A glutamate on one helix of the target, a nucleoside 2-deoxyribosyltransferase from Bacteroidota, offers a negative charge to arginines of the starting nanobody. The rest of the site spreads over helices, strands and loops. No design here has been made or assayed, so all structures and outcomes are computed.

Target: MKAYISISYQKRRSLNTAITAIMTVLEEHQIESLVFVDQHKFEPEQEQEMMQAALASLDQCDILIAETSHKGIGIGIEAGYAKAKQKPVVYLRHKESEHSTTLSGVSDYAVIYKSADDLQQQLHNVVKEILLQPVAVASNS

Starting nanobody: QVQLVESGGGLVQAEGSLRLSCLVSGDDFEYSTLGWYRQAPGKQREFVARINFNDRPTYADSVRGRFTISKDNSKKTLYLQMGSLQPEDTAVYYCRLLGRGEYWGQGTQVTVSS

Computed backbone of the complex, before any changes:
Amino acid sequence: MKAYISISYQKRRSLNTAITAIMTVLEEHQIESLVFVDQHKFEPEQEQEMMQAALASLDQCDILIAETSHKGIGIGIEAGYAKAKQKPVVYLRHKESEHSTTLSGVSDYAVIYKSADDLQQQLHNVVKEILLQPVAVASNS
Amino acid sequence: QVQLVESGGGLVQAEGSLRLSCLVSGDDFEYSTLGWYRQAPGKQREFVARINFNDRPTYADSVRGRFTISKDNSKKTLYLQMGSLQPEDTAVYYCRLLGRGEYWGQGTQVTVSS
């Protein structure tokens, strides 16, 4: 199982503590993490190649986790794509950051965290629930 | 810190209706996954209904079409509207919140007489 971590490219470095916390929880659940902005470098003129690669990578993932403490149009595109592909979408942000009505509106779960430990506690429970969903959701929807 | 208090249980005749309520105290209600579970004597606790923070419900097959889960964010209250009740619906009903932790209410007894 693989999770796509969607984050602001411009603010990636300021989110290192949060991304580390997310990856720690995913590893505990034996879920491979993909931080797309960490794996690829694209020049500004390569916008089409970048988005094609991002969506192709997301096609190979089962879960999208949107860290939205710093908003980005790319995060919205990726979350909308994941939702259209019926992949679980987790809306995740620091409690002091701005709320995103758009990201919240397409997401299935939310983690509004106050610290890295709080993030891990909440995300652990969300991941457990996602892993159980296919049995209950498939029979009940 | 998070507390869940169920109410609305009681004795009802078959084919009757009840509405359960679960008042949540704490700051996680709106963005949490909320649900109802039940446990009949001598049985394991079983899933009844779940509602995600985005108001999308999921039901166990045994209650689909008869029960409706809903919530009111302003009142921090989770509801279960139970209709067409049968004796096999007799159980203790538990409210559950999944957020920073997993929290359960004390349960409310529902008894359906024939």
């Amino acid at each position: 199982m693989k999770a796509y971590i969607s984050i602001s490219y411009q603010k990636r470095r300021s989110l290192n503590t949060a991304i580390t916390a997310i990856m720690t929880v995913l590893e505990e659940h034996q879920i491979e993490s993909l931080v797309f902005v960490d794996q690829h470098k694209f020049e500004p003129e390569q916008e089409q190649e970048m988005m094609q690669a991002a969506l192709a990578s997301l096609d190979q993932c089962d879960i999208l986790i949107a860290e939205t403490s710093h908003k980005g149009i790319g995060i919205g595109i990726e979350a909308g794509y994941a939702k259209a592909k019926q992949k679980p979408v987790v809306y995740l942000r620091h409690k002091e950051s701005e709320h995103s009505t758009t990201l919240s509106g397409v997401s299935d779960y939310a983690v509004i965290y106050k610290s890295a430990d709080d993030l891990q506690q909440q995300l652990h429970n969300v991941v457990k629930e996602i892993l159980l969903q296919p049995v209950a959701v498939a029979s009940n929807s | 810190q998070v507390q869940l208090v169920e109410s609305g249980g009681g004795l009802v005749q078959a084919e009757g209706s009840l509405r359960l309520s679960c008042l949540v105290s704490g700051d996680d209600f709106e963005y949490s996954t909320l649900g109802w579970y039940r446990q009949a004597p001598g049985k394991q606790r079983e899933f009844v209904a779940r509602i995600n923070f985005n108001d999308r419900p999921t039901y166990a097959d045994s209650v689909r079409g008869r029960f409706t889960i809903s919530k009111d964010n302003s009142k921090k209250t989770l509801y279960l509207q139970m209709g067409s009740l049968q004796p096999e619906d007799t159980a203790v009903y538990y409210c559950r919140l999944l957020g920073r932790g997993e929290y359960w209410g004390q349960g409310t007894q529902v008894t359906v007489s024939s």

Positions run sequentially along each chain, not by an antibody numbering scheme. Each round edits the parent, the best design so far.

## Round 1: positions 31 and 58

The edits are Y to R at position 31 in CDR1 and T to I at position 58 in CDR2. The binder's Y31 rests against target H99, A110 and I112, while T58 only grazes target V137.

Swapping in this pair is predicted to leave a much weaker binder, with no reliable placement on the target. A charge probably suits the largely nonpolar patch less well than a ring does, though the edits cannot be judged separately.

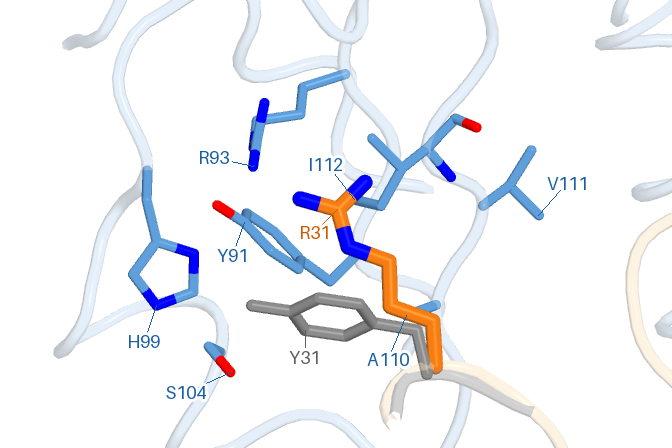
Y to R at position 31, overlaid on the parent's pose near target H99, A110 and I112, with the old side chain gray, the new one orange and target residues blue. Throughout, dashed lines are the polar contacts of just the one model drawn; a bond that most other predictions lack is treated as absent in the text.

## Round 2: positions 98 and 102

CDR3 receives L to H at position 98 and E to Y at position 102. The leucine lies against target N125 and E129, and the glutamate brushes N125.

The complex is predicted to be far looser than the parent's, and its geometry is uncertain. Either ring may fit poorly against this helix.

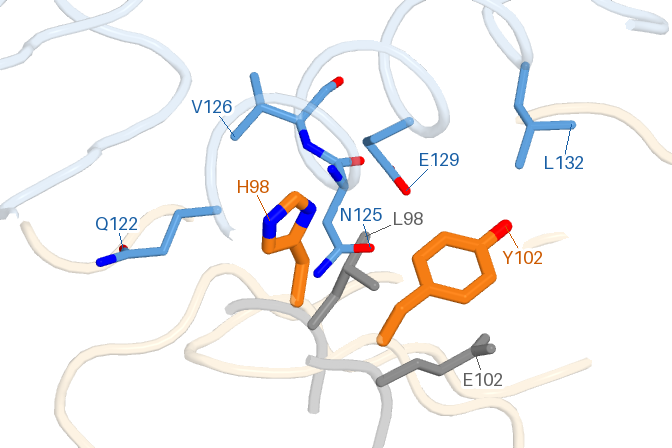
L to H at position 98 and E to Y at position 102, near target N125, V126 and E129.

## Round 3: position 100

The edit is R to K at position 100 in CDR3. The arginine forms a salt bridge with target D118, touches Q122 and sits near the like charge of K114.

Predicted recognition is poorer than the parent's, and no dependable pose emerges. Lysine keeps the charge, so arginine's reach and flat, hydrogen-bonding tip probably matter.

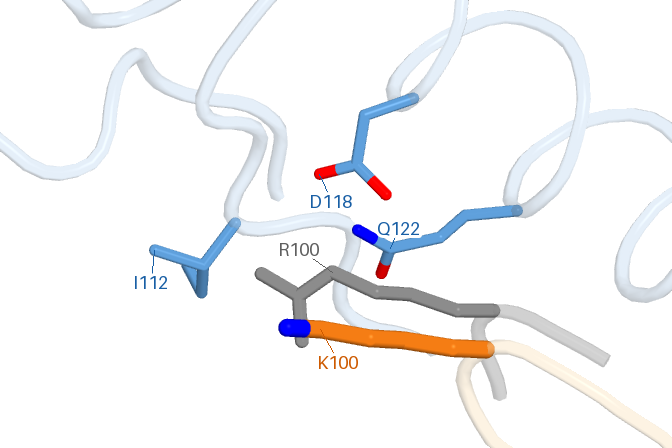
R to K at position 100, with target I112, D118 and Q122.

## Round 4: position 99

The edit is G to R at position 99 in CDR3. Glycine's backbone hydrogen-bonds to target N125.

Swapping in arginine is expected to give a stronger binder. The backbone bond survives, and the new side chain lies along target Q122, hydrogen-bonding to it and to the backbone of I112. This apparently outweighs a lost bond between binder N54 and the backbone of target G105. The variant becomes the parent.

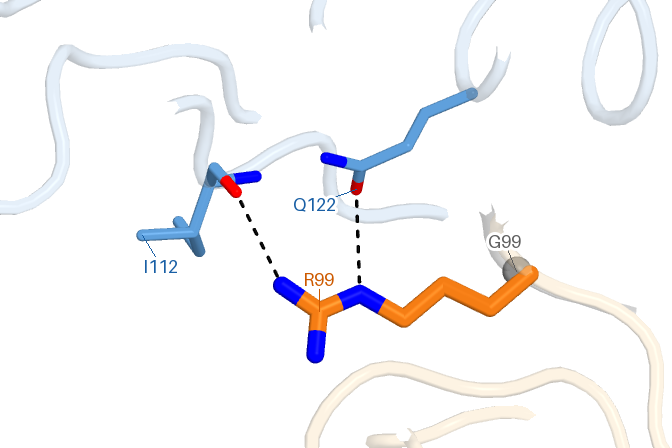
G to R at position 99, with target I112 and Q122.

## Round 5: position 54

The edit is N to E at position 54 in CDR2. The asparagine hydrogen-bonds to the backbone of target S104 and S107.

The modelled complex is tighter than the parent's. Glutamate gives up those backbone bonds but nestles against S104 and hydrogen-bonds to it, plausibly because a longer side chain with a strong acceptor suits the serine. The edit is kept.

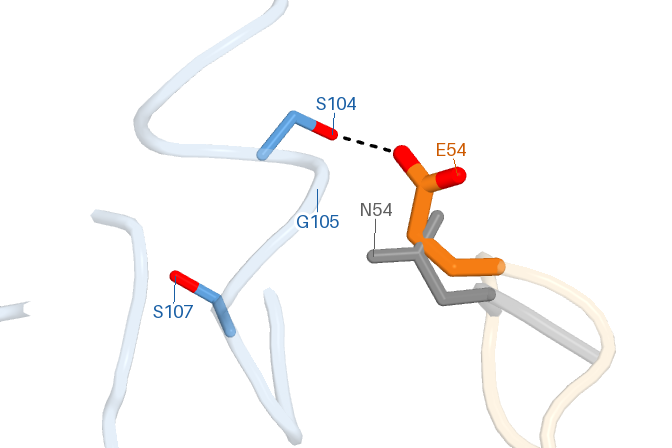
N to E at position 54, with target S104, G105 and S107.

## Round 6: positions 50 and 96

The edits are R to S at position 50 in CDR2 and R to N at position 96 in CDR3. Both arginines form salt bridges with target E129, and R50 also touches Q133.

Computed recognition is far poorer, with no credible docking. Stripping E129 of its positive partners is the likely cause, although each arginine's share is unknown. The parent stands.

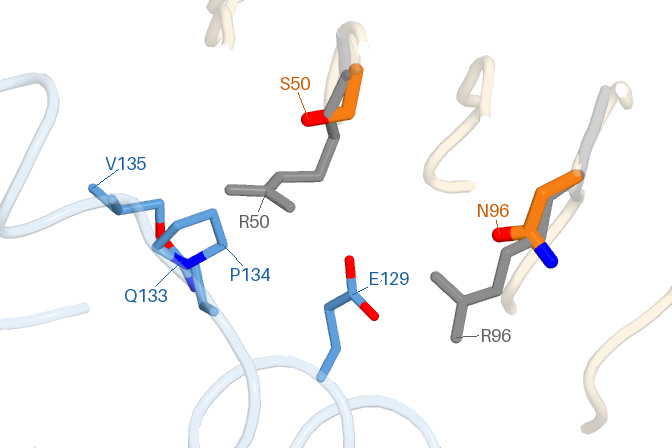
R to S at position 50 and R to N at position 96, overlaid on the parent's pose near target E129 and Q133.

## Round 7: position 99

The edit is R to E at position 99. The arginine's side chain engages target Q122 and the backbone of I112.

Swapping in glutamate is predicted to weaken binding greatly, leaving the pose unresolved. A carboxylate cannot donate a hydrogen bond to a backbone carbonyl, which may explain the loss.

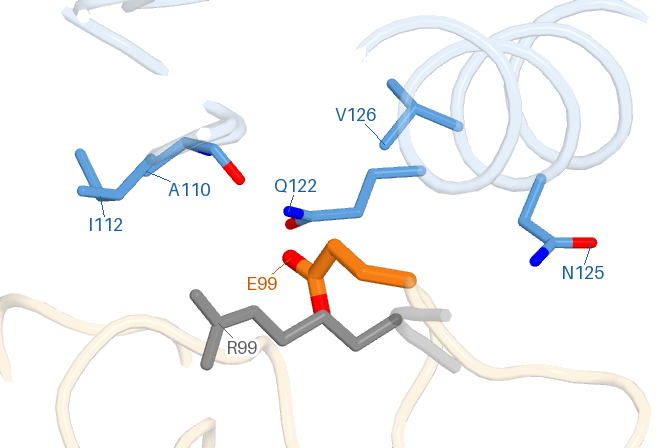
R to E at position 99, near target I112, Q122 and N125.

## Round 8: position 99

The edit is R to I at position 99, replacing the same contacts with target Q122 and I112.

The complex is predicted to be much less tight than the parent's, again without a trustworthy pose. Isoleucine has no polar tip, and its branching may crowd a spot that tolerates glycine or a slender arginine. R99 stays.

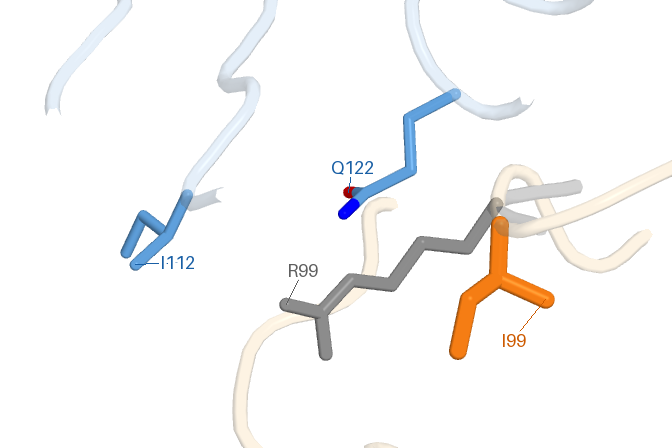
R to I at position 99, with target I112 and Q122.

## Round 9: position 52

The edit is N to F at position 52 in CDR2. The asparagine sits against target D108 and hydrogen-bonds to its backbone.

Predicted recognition falls far below the parent's, and the binder's position is uncertain. Phenylalanine cannot supply that bond and is probably too bulky beside this polar loop.

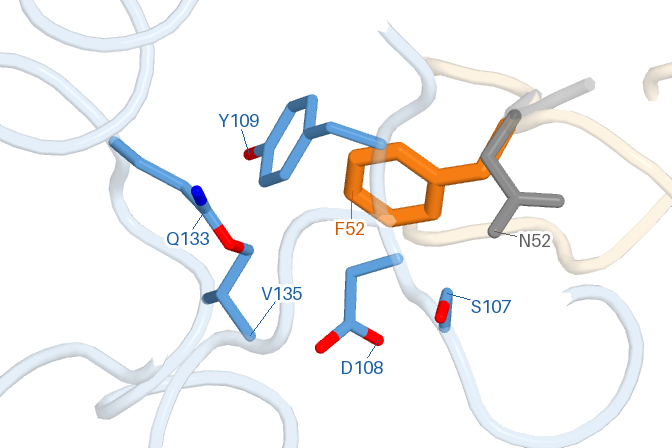
N to F at position 52, overlaid on the parent's pose near target S107, D108 and Y109.

## Round 10: positions 54 and 56

CDR2 receives E to D at position 54 and R to H at position 56. The glutamate bonds to target S104. The arginine, though near target K83, forms a salt bridge with D108 and bonds to the backbone of S107.

Swapping in both is expected to give a far weaker binder, with no settled pose. Either shortened side chain could fall short of its partner, and histidine is also mostly uncharged.

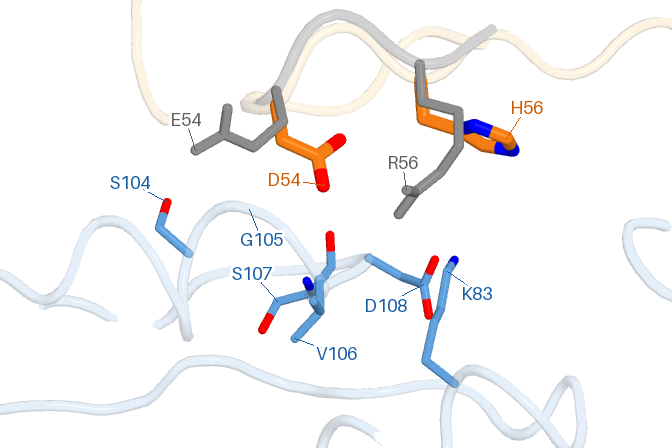
E to D at position 54 and R to H at position 56, overlaid on the parent's pose near target K83, S104, S107 and D108.

## Round 11: position 33

The edit is T to N at position 33 in CDR1. The threonine makes only glancing contact with target Y109 and E129.

The complex is predicted to be tighter than the parent's. Asparagine leans on Y109 and hydrogen-bonds to the backbone of A110, and the pose shifts. The binder's framework Y37 now bonds to target E129, while binder R50 loses its salt bridge there and meets target D108. Binder Y31 leaves target A110, and binder N52 loses its bond to D108. The gain may reflect this whole rearrangement, and the edit carries forward.

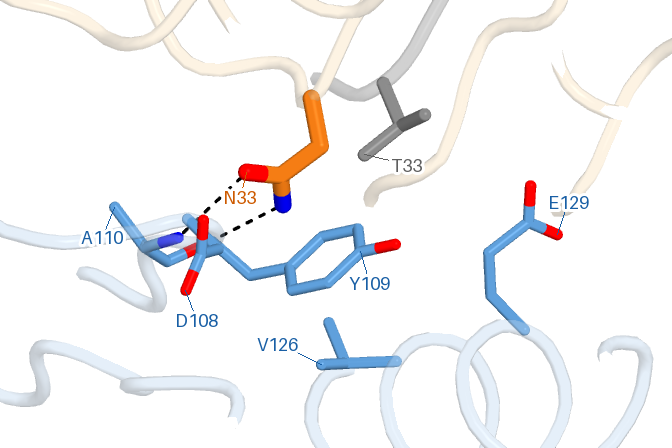
T to N at position 33, with target Y109, A110 and E129.

## Round 12: position 53

The edit is F to Y at position 53 in CDR2. The phenylalanine covers target A110 and I112.

Modelled recognition is poorer than the parent's. Tyrosine keeps I112 but exchanges A110 for H99, while binder R100 gains contact with target D118. The added hydroxyl may push the ring off its nonpolar seat.

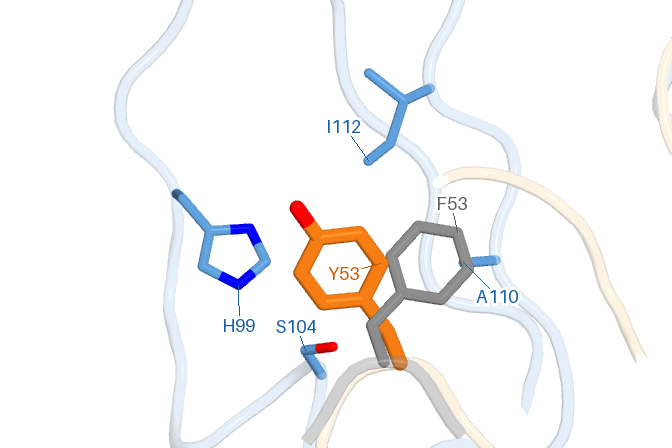
F to Y at position 53, with target H99, A110 and I112.

## Round 13: positions 53 and 98

The edits are F to L at position 53 and L to V at position 98. The phenylalanine touches target A110 and I112, and the leucine touches target E129.

Swapping in the pair is predicted to give a stronger binder. L53 retains both partners, and V98 meets target N125 and V126 as well as E129. Binder R56 gains contact with target G105, and binder E102 with target N125. Smaller side chains may let the surfaces close up, though neither edit can claim the credit alone. Both are kept.

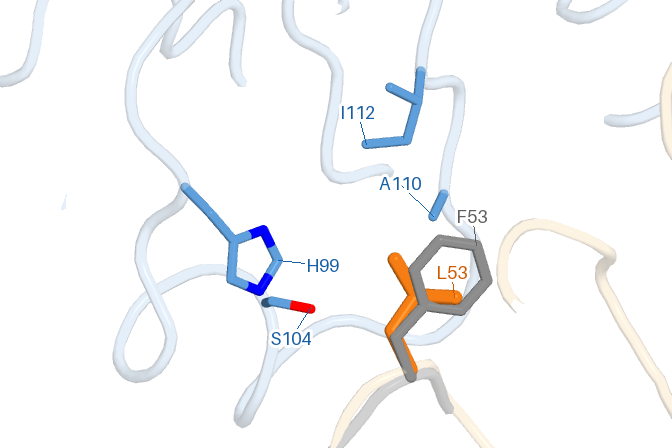
F to L at position 53, with target A110 and I112.

## Round 14: position 96

The edit is R to K at position 96. The arginine lies against target E129 in a salt bridge.

The complex is expected to be about as tight as the parent's. Lysine preserves the bridge, suggesting that charge is the main requirement, although binder V98 loses contact with target E129 and binder E102 no longer packs against target K128. The parent is retained.

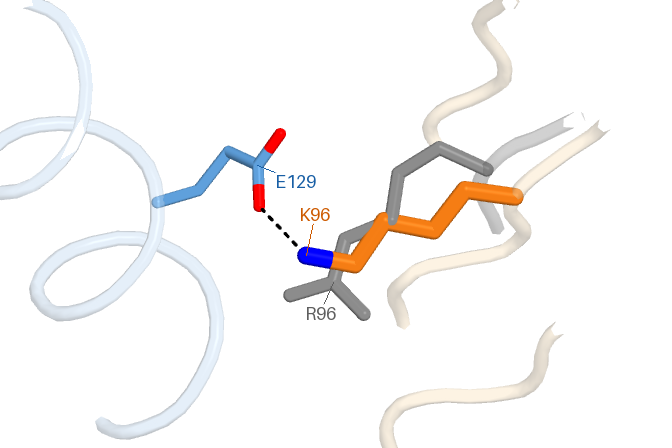
R to K at position 96, with target E129.

## Round 15: position 102

The edit is E to N at position 102. The glutamate touches target N125 and forms a salt bridge with K128.

Predicted recognition is far poorer, with no convincing pose. The shorter, neutral asparagine presumably leaves K128 unpaired, and the edit is dropped.

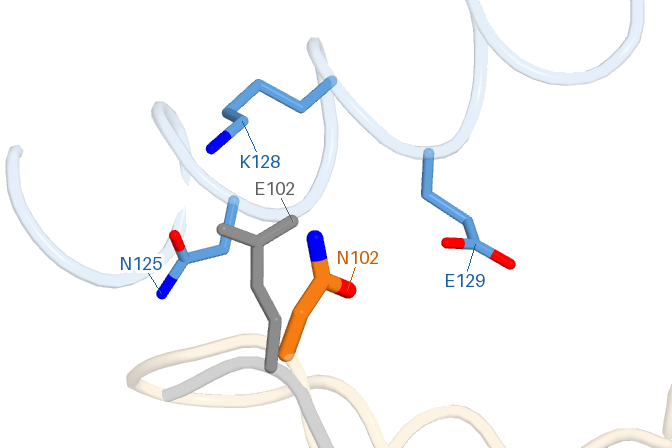
E to N at position 102, overlaid on the parent's pose near target N125, K128 and E129.

## What the target wants

The best design comes from round 13 and carries N33, L53, E54, V98 and R99. Its interface is modelled with confidence, and its predicted binding far exceeds the starting nanobody's.

Final nanobody: QVQLVESGGGLVQAEGSLRLSCLVSGDDFEYSNLGWYRQAPGKQREFVARINLEDRPTYADSVRGRFTISKDNSKKTLYLQMGSLQPEDTAVYYCRLVRRGEYWGQGTQVTVSS

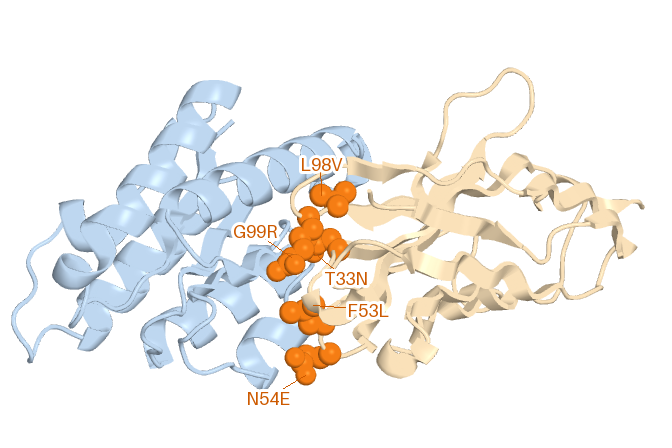
The final complex, with the target pale blue, the binder pale orange and the changed side chains as orange spheres.

Along the target's helix, the predictions favor complementary charges on the binder: arginine or lysine at 96 for E129, arginine at 100 for D118 and glutamate at 102 for K128. Arginine is also preferred at 99, beside target Q122. The binder's R50 ends up paired with target D108, and its Y37 bonds to target E129 and Q133.

Around target S104 to A110, they favor hydrogen-bonding side chains: asparagine at 33 and 52, and glutamate at 54. Compact nonpolar residues, tested together, suit position 53 over target A110 and I112 and position 98 against target V126.

They disfavor a bulky ring at 52, tyrosine at 53, glutamate or isoleucine at 99, lysine at 100, asparagine at 102, and removing the positive charges at 50 and 96 together.